Researcher: The target is 60S ribosomal protein L38 from Exobasidiomycetes: MRSLAAGHGSQDTASMPKQVTDIKQFLEIARRKDARAAHVKRTLTKTGSTQTKFKVRCARYLYTLVVDDKEKAEKLKQSLPPGLNVKDVGVKGKATRK

The starting minibinder is: PPELLMEIHDILFDAMSRYGDVLNKIESPEEVIKMPEFRDMFIEYGSKFIRLFDRVSEEQIEQAFRALEKFMDEDERIFFQAVFREWKRRRQ

Predicted starting complex, target first:
Amino acid sequence: MRSLAAGHGSQDTASMPKQVTDIKQFLEIARRKDARAAHVKRTLTKTGSTQTKFKVRCARYLYTLVVDDKEKAEKLKQSLPPGLNVKDVGVKGKATRK
Amino acid sequence: PPELLMEIHDILFDAMSRYGDVLNKIESPEEVIKMPEFRDMFIEYGSKFIRLFDRVSEEQIEQAFRALEKFMDEDERIFFQAVFREWKRRRQ
Repeated sequence: MRSLAAGHGSQDTASMPKQVTDIKQFLEIARRKDARAAHVKRTLTKTGSTQTKFKVRCARYLYTLVVDDKEKAEKLKQSLPPGLNVKDVGVKGKATRK
Repeated sequence: PPELLMEIHDILFDAMSRYGDVLNKIESPEEVIKMPEFRDMFIEYGSKFIRLFDRVSEEQIEQAFRALEKFMDEDERIFFQAVFREWKRRRQ
């Protein structure tokens, strides 16, 4: 895959997996044609707040976004492309909801 | 090595797809090895890790874990550690 655009690093150092910190960038990745599946997993922290991790599986990389804000995480889940196979893997300790 | 990191993540991603509800219940490496409720997952996905680990050194596995741990959640880290302990035990 040769890129003629942008001129930013064409070197594939294969720094996998990839963490993404920007929700907009994550959505752009999720819209890619090579995005095959995604997981949404929520973890209930010791303080009772929820951390949500989004992972999207592409052809060469698995991208991870961590969202600490429950409202932002829910909006992001709803914003994922409808053609993407999204698995909600639930909350840690799912059988005993807290 | 980048391919080792990708293979580890692929195995974990597939395990989460198939056994996400089981993975969510893990609290310790000892549970994964001993408790019947984790046995099928451990056999299926633990064997994939063991075959992968057999191709590299213990130091490379430790380095891969350090590189990956910030991308893993707690359940994935515990499962990886359980398999790594079992792989080491088999080599004793």

Modeller: Every structure and binding outcome here is computed rather than measured.

Researcher: The first binder mutant combines p.Ser17Pro, p.Phe71Leu, p.Asp75Gly and p.Glu76Asp. On the target, Ser17 hydrogen-bonds to His39 and Lys87, Phe71 rests on Pro17 and Gln19, and the two acids pair with Lys41, Lys92 and Lys55. Where does it land relative to the starting design?

Modeller: Far below it in predicted binding, with no reliable placement on the target. Proline and glycine may unsettle their helices, but the mutations' effects can't be separated.

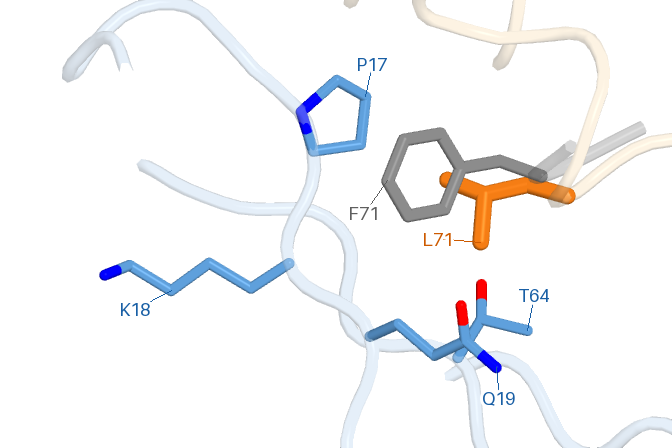
The p.Phe71Leu site near target Pro17, Lys18 and Gln19, with the old side chain gray, the new one orange and target residues blue. Throughout, dashed lines are the polar contacts of just the one model drawn; only those that persist from model to model count as bonds in the text.

Researcher: In p.Asp73Tyr with p.Glu76Tyr, the original acids form salt bridges with target Lys41 and Lys55. I'm tempted to drop this mutant. Would I miss a better binder?

Modeller: No, predicted binding declines sharply, and no dependable complex emerges. Neutral tyrosines probably can't replace the attraction to those lysines.

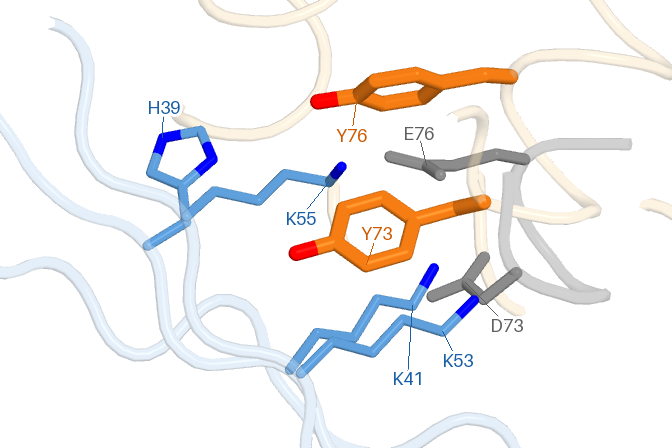
The p.Asp73Tyr and p.Glu76Tyr sites near target Lys41, Lys53 and Lys55.

Researcher: Take p.Pro2Ala with p.His9Ala. Pro2 has no lasting contact, while His9 leans on target Pro17 and Leu62. Would this mutant be preferred?

Modeller: Yes, it is predicted to bind better and becomes the working design. Ala9 grazes the same pair, Ala2 brushes target residues 14 to 16, and binder Met6 trades target Arg60 for Ser15. Less bulk may let the first helix settle differently.

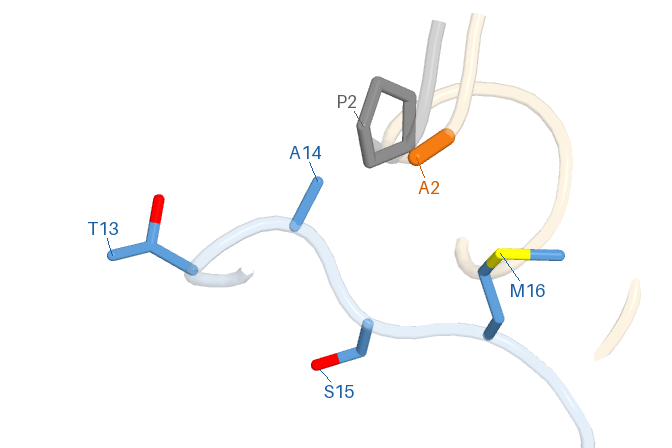
The p.Pro2Ala site near target Ala14, Ser15 and Met16.

Researcher: With p.Pro1Ser and p.Leu5Asn, Pro1 starts without a steady partner and Leu5 just reaches target Met16. Where does this land against the working design?

Modeller: On par in the predictions, so neither is kept. Ser1 stays free and Asn5 skims target Ser15, which binder Met6 loses. These positions seem to contribute little here.

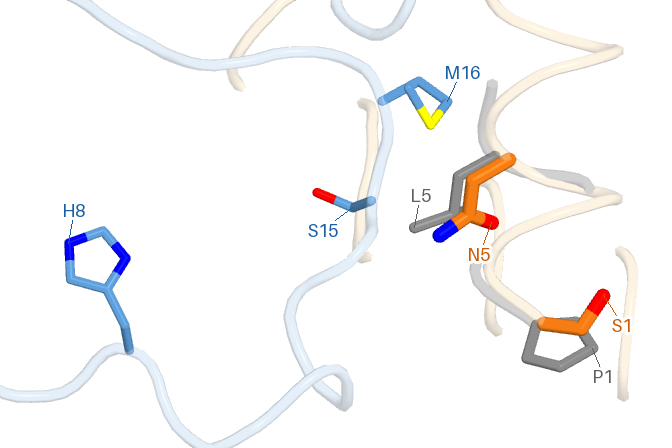
The p.Leu5Asn and p.Pro1Ser sites near target His8, Ser15 and Met16.

Researcher: What about p.Leu5Phe with p.Phe71Ser? Leu5 grazes target Met16, while Phe71 covers target Pro17, Lys18 and Gln19, its backbone bonding to Lys55. Would dropping this mutant cost me a better binder?

Modeller: No, predicted binding is about the same, and the working design stays. Ser71 only brushes target Lys55, but Phe5 lies against target Met16 and binder Met6 gains target Tyr61. Gains may offset losses.

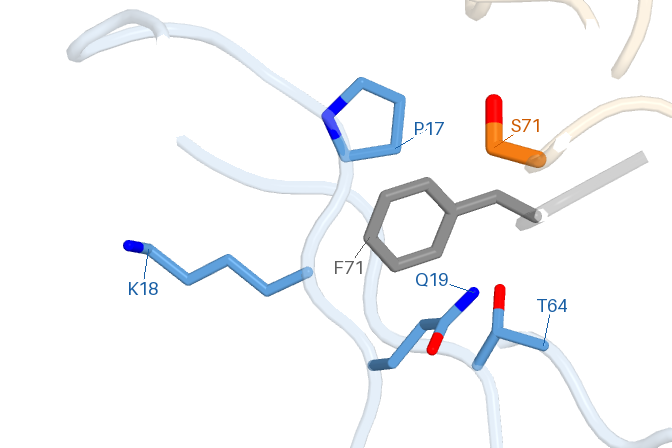
The p.Phe71Ser site near target Pro17, Lys18 and Gln19.

Researcher: Consider p.Ala2Val, p.Phe13Val, p.Leu68Ile and p.Asp75Phe. On the target, Ala2 skims residues 14 to 16, Leu68 meets Pro17, and Asp75 pairs with Lys41. Phe13 sits among Ala37, Ala38, His39, Lys55, Arg57 and Leu62. Is this mutant preferable?

Modeller: No, the predictions strongly favor the working design and leave the mutant's position uncertain. Valine probably underfills the ring's site, though the lost charge could matter too.

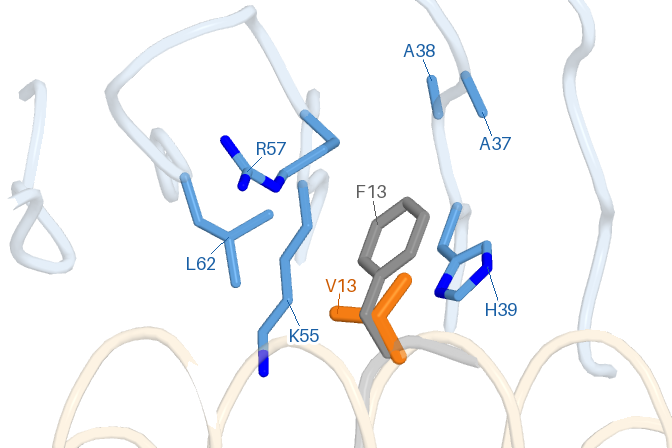
The p.Phe13Val variant laid onto the earlier design's pose, near target His39, Arg57 and Leu62.

Researcher: Next come p.Glu3Asp, p.Ser17Gly, p.Asn24Phe and p.Gln63Arg. Glu3 and Gln63 lack steady partners. Ser17 hydrogen-bonds to target His39, and Asn24 to target Lys41, Val89 and Lys92. Where does this mutant land?

Modeller: Far above the working design in predicted binding, so all four carry forward. Phe24 spreads across target Lys41 and residues 89 to 92. Asp3 grazes target Ser15, Gly17 brushes target His39 and Lys87, and Arg63 stays free. Covering valines and the hydrocarbon stems of lysines may outweigh the lost hydrogen bonds, but the ring's share isn't isolated.

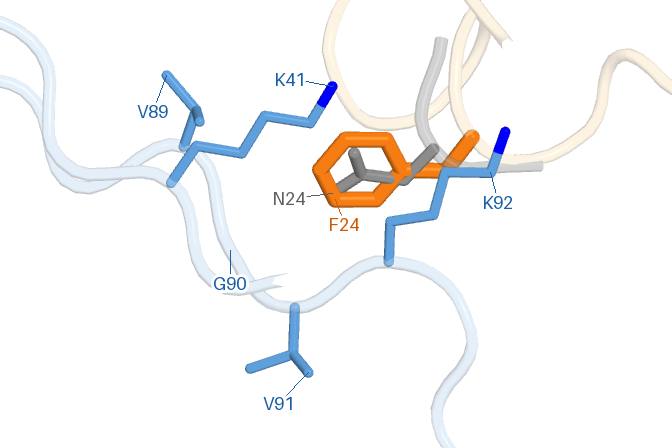
The p.Asn24Phe site near target Lys41, Val89, Gly90, Val91 and Lys92.

Researcher: In p.Phe13Tyr with p.Met16Leu, Phe13 occupies its site between target His39 and Leu62, and binder Met16 contacts target Lys41 and Val89. Would I miss a better binder by skipping it?

Modeller: No, predicted binding falls steeply. Leu16 keeps both partners. Tyr13 hydrogen-bonds to the backbone of target Ala37 but loses its packing against Ala37 and Ala38. The hydroxyl may displace the ring, though branched leucine could also fit poorly.

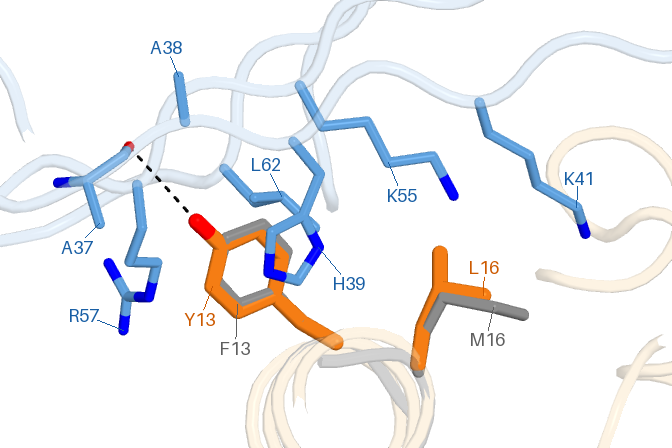
The p.Phe13Tyr and p.Met16Leu sites near target Ala37, His39, Lys41 and Leu62.

Researcher: For p.Leu4Val with p.Glu74Tyr, binder Leu4 has no stable contact and Glu74 only grazes target Lys92. Would this mutant engage the target better?

Modeller: No, it is predicted to do far worse. Neither new residue holds on to the target, and the contacts don't explain so large a fall.

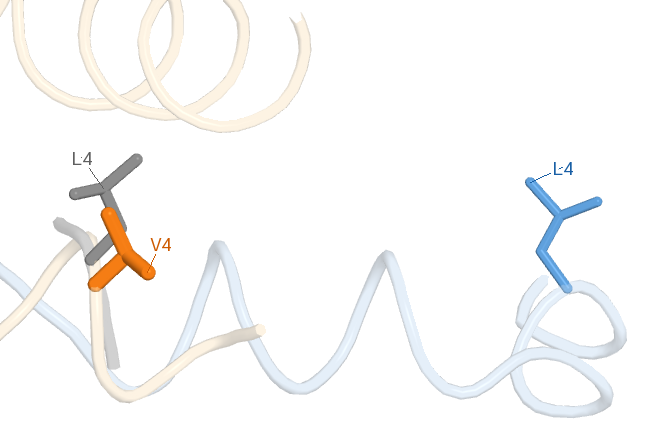
The binder's p.Leu4Val site near the target's Leu4.

Researcher: And p.Leu4Ile with p.Glu74Ser, replacing that same free leucine and the glutamate beside target Lys92? Where does it land?

Modeller: Level in predicted binding, so the working design stands. Ile4 stays free and Ser74 hydrogen-bonds to target Lys92. A negative charge seems dispensable at 74.

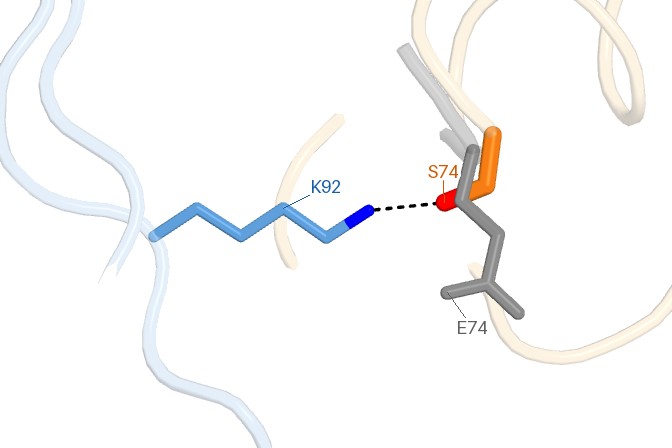
The p.Glu74Ser site near target Lys92.

Researcher: Now p.Pro1Asn, p.Asp3Tyr, p.Met6Arg and p.Asp14Gln. Pro1 and Asp14 have no steady partners, and Asp3 brushes target Ser15. Met6 nestles among target Ser15, Met16, Pro17, Tyr61 and Leu62. Would dropping this mutant sacrifice a better binder?

Modeller: No, it is expected to bind far worse. Arg6 gives up that packing and approaches target Arg57, while the other new residues make no lasting contact. Lost hydrophobic contact and charge repulsion are plausible causes.

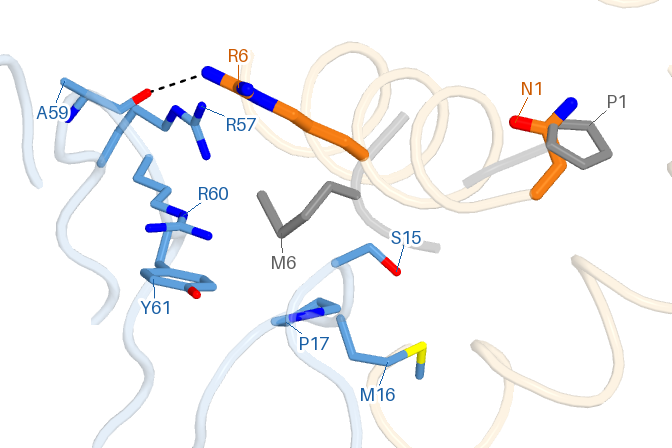
The p.Met6Arg and p.Pro1Asn sites near target Met16, Pro17, Arg57 and Tyr61.

Researcher: Take p.Phe13Trp with p.Arg63Gln. Phe13 lies between target His39 and Leu62, and Arg63 has no steady partner. Would this be preferred?

Modeller: No, the working design is predicted to bind far better. Trp13 keeps the same neighbours and Gln63 is free, so the contacts offer little explanation. The larger ring may fit awkwardly.

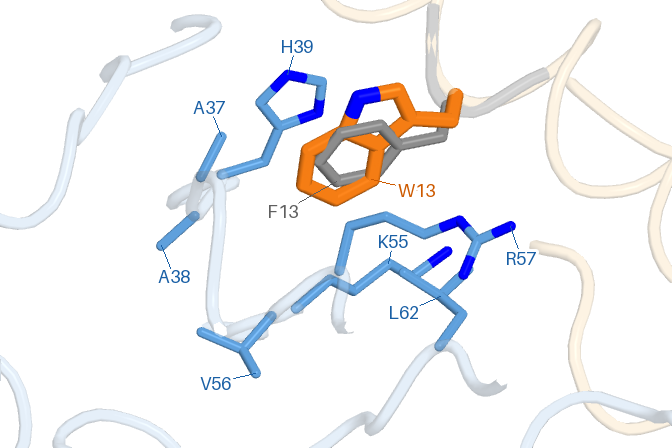
The p.Phe13Trp site near target Ala37, His39, Arg57 and Leu62.

Researcher: How about p.Ala2Lys, p.Asp3Asn, p.Leu5Phe and p.Asp75Gly? On the target, Ala2's backbone bonds to Ser15, Asp3 grazes it, Leu5 meets Met16, and Asp75 bridges Lys41 and Lys92. Where does this land?

Modeller: Far lower in predicted binding. Asn3 bonds to the backbone of target Asp12 and Ser15, and Phe5 keeps target Met16, but Lys2 and Gly75 lose contact. The binder shifts, and Phe24 leaves target Val89 and Gly90. Removing Asp75's salt bridges may loosen that end.

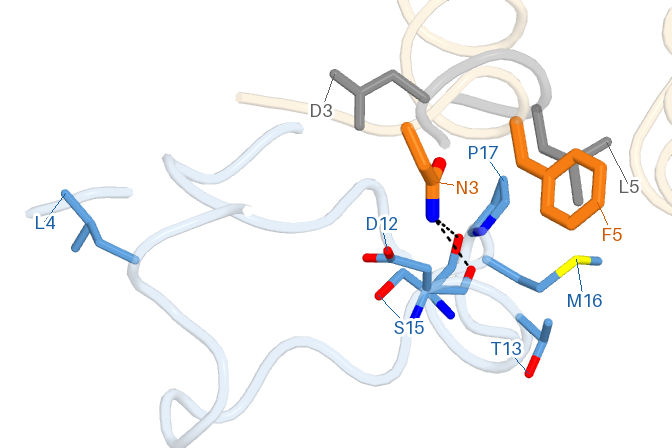
The p.Leu5Phe and p.Asp3Asn sites near target Asp12, Ser15 and Met16.

Researcher: Consider p.Phe13Gln, p.Asp73Pro, p.Glu74Ile and p.Asp75Glu. Phe13 fills its usual site. On the target, Asp73 pairs with Lys41 and Lys53, Glu74 skims Lys92, and Asp75 pairs with Lys41 and Lys92. If I drop it, do I miss a better binder?

Modeller: No, predicted binding is much poorer, with no trustworthy arrangement. Losing both the ring and Asp73's charge probably weakens separate anchors.

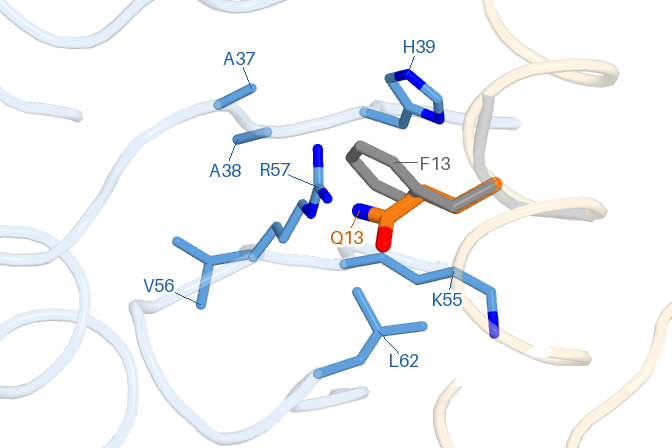
The p.Phe13Gln variant laid onto the earlier design's pose, near target His39, Arg57 and Leu62.

Researcher: In p.Leu4Phe with p.Leu5Asn, binder Leu4 is free and Leu5 rests against target Met16. Would this mutant be preferred?

Modeller: Yes, it is predicted to bind better and becomes the working design. Phe4 has no steady partner and Asn5 keeps target Met16, which binder Ala67 and Leu68 now also reach. The benefit may be indirect, through closer enclosure of that methionine. Asn5 appeared earlier in a mutant with no gain, so context may matter.

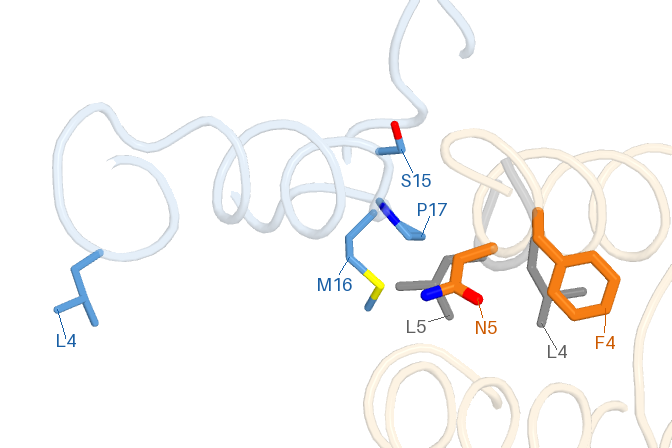
The p.Leu5Asn and p.Leu4Phe sites near target Leu4, Ser15, Met16 and Pro17.

Researcher: With p.Phe13Trp and p.Met16Arg, Phe13 starts between target His39 and Leu62, and binder Met16 against target Lys41 and Val89. Where does this land?

Modeller: Far below the working design, as modelled. Trp13 keeps its neighbours, but Arg16 sits near the like charge of target Lys55, and binder Phe24 loses target Lys41 and Val89. Repulsion and crowding could both contribute.

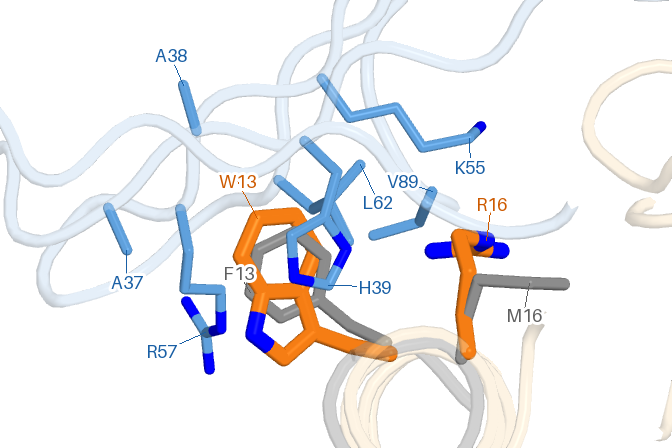
The p.Phe13Trp and p.Met16Arg sites near target His39, Lys55, Arg57 and Val89.

Researcher: Then there is p.Phe71Tyr with p.Asp73Ala. Phe71 covers target residues 16 to 19, and Asp73 bridges target Lys41 and Lys53. Would leaving it out mean missing a better binder?

Modeller: No, predicted binding drops heavily, and the complex is unresolved. Position 71 tolerated serine in an earlier pairing, so I suspect the lost salt bridges, though tyrosine could also clash.

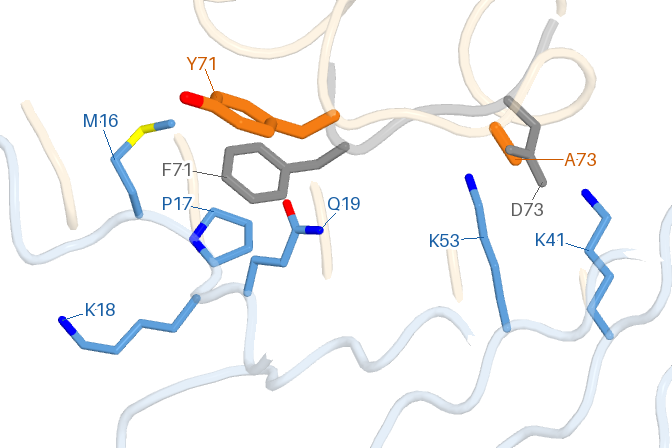
The p.Phe71Tyr and p.Asp73Ala variant laid onto the earlier design's pose, near target Pro17, Lys41 and Lys53.

Researcher: What about restoring two starting residues with p.Gly17Ser and p.Phe24Asn? Gly17 brushes target His39, Lys87 and Val89, while Phe24 covers target Lys41 and residues 89 to 92. Is this preferable?

Modeller: No, the working design is predicted to bind better. Ser17 regains its hydrogen bond to target His39, and Asn24 its bonds to target Lys41, Val89 and Lys92. This supports the glycine and phenylalanine as a pair, probably because broad packing suits that loop better.

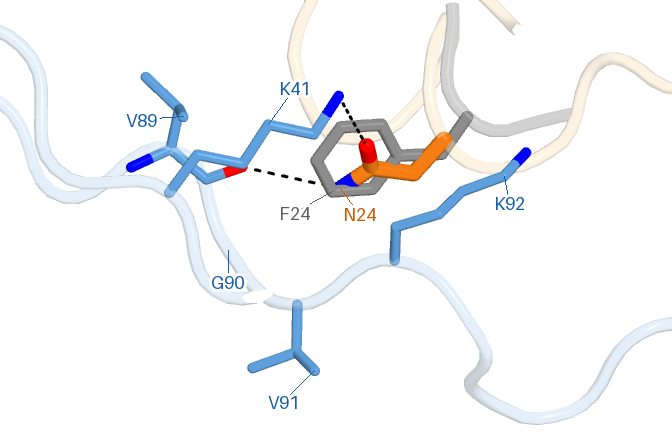
The p.Phe24Asn site near target Lys41, Val89, Gly90, Val91 and Lys92.

Researcher: Which design is best overall?

Modeller: The working design, with p.Pro2Ala, p.Glu3Asp, p.Leu4Phe, p.Leu5Asn, p.His9Ala, p.Ser17Gly, p.Asn24Phe and p.Gln63Arg. It has a confidently modelled interface and is predicted to bind far better than the start.

Its sequence is: PADFNMEIADILFDAMGRYGDVLFKIESPEEVIKMPEFRDMFIEYGSKFIRLFDRVSEEQIERAFRALEKFMDEDERIFFQAVFREWKRRRQ

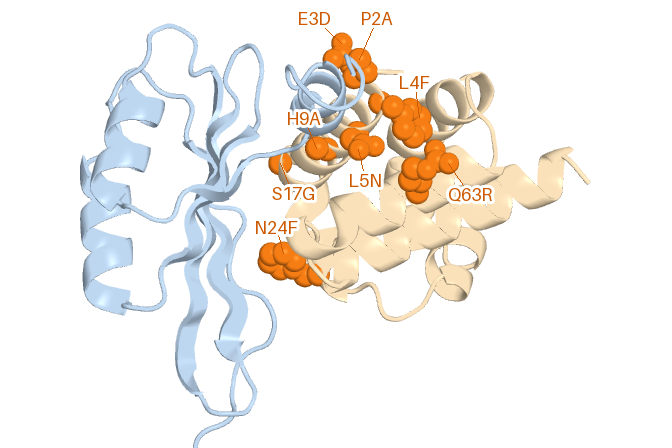
The whole final complex, with the target pale blue, the binder pale orange and side chains that differ from the start as orange spheres.

Researcher: What does this target want from a binder?

Modeller: The predictions favor hydrophobic anchors flanked by acids. Binder Phe13 sits between target His39 and Leu62, and every mutant replacing it fares far worse, though always alongside other mutations. Phe24, paired with Gly17, covers the target's 89 to 92 loop, with binder Met16 nearby on target Lys41 and Val89. Binder Met6, Leu68 and Phe71 surround target Met16 and Pro17, next to a small Ala9.

They also favor keeping binder Asp10 opposite target Arg57, and Asp73 and Asp75 against target Lys41, Lys53 and Lys92. They argue against positive charge at binder positions 6 and 16, removing the acids at 73 and 75, and making the side chain at 13 larger, smaller or more polar.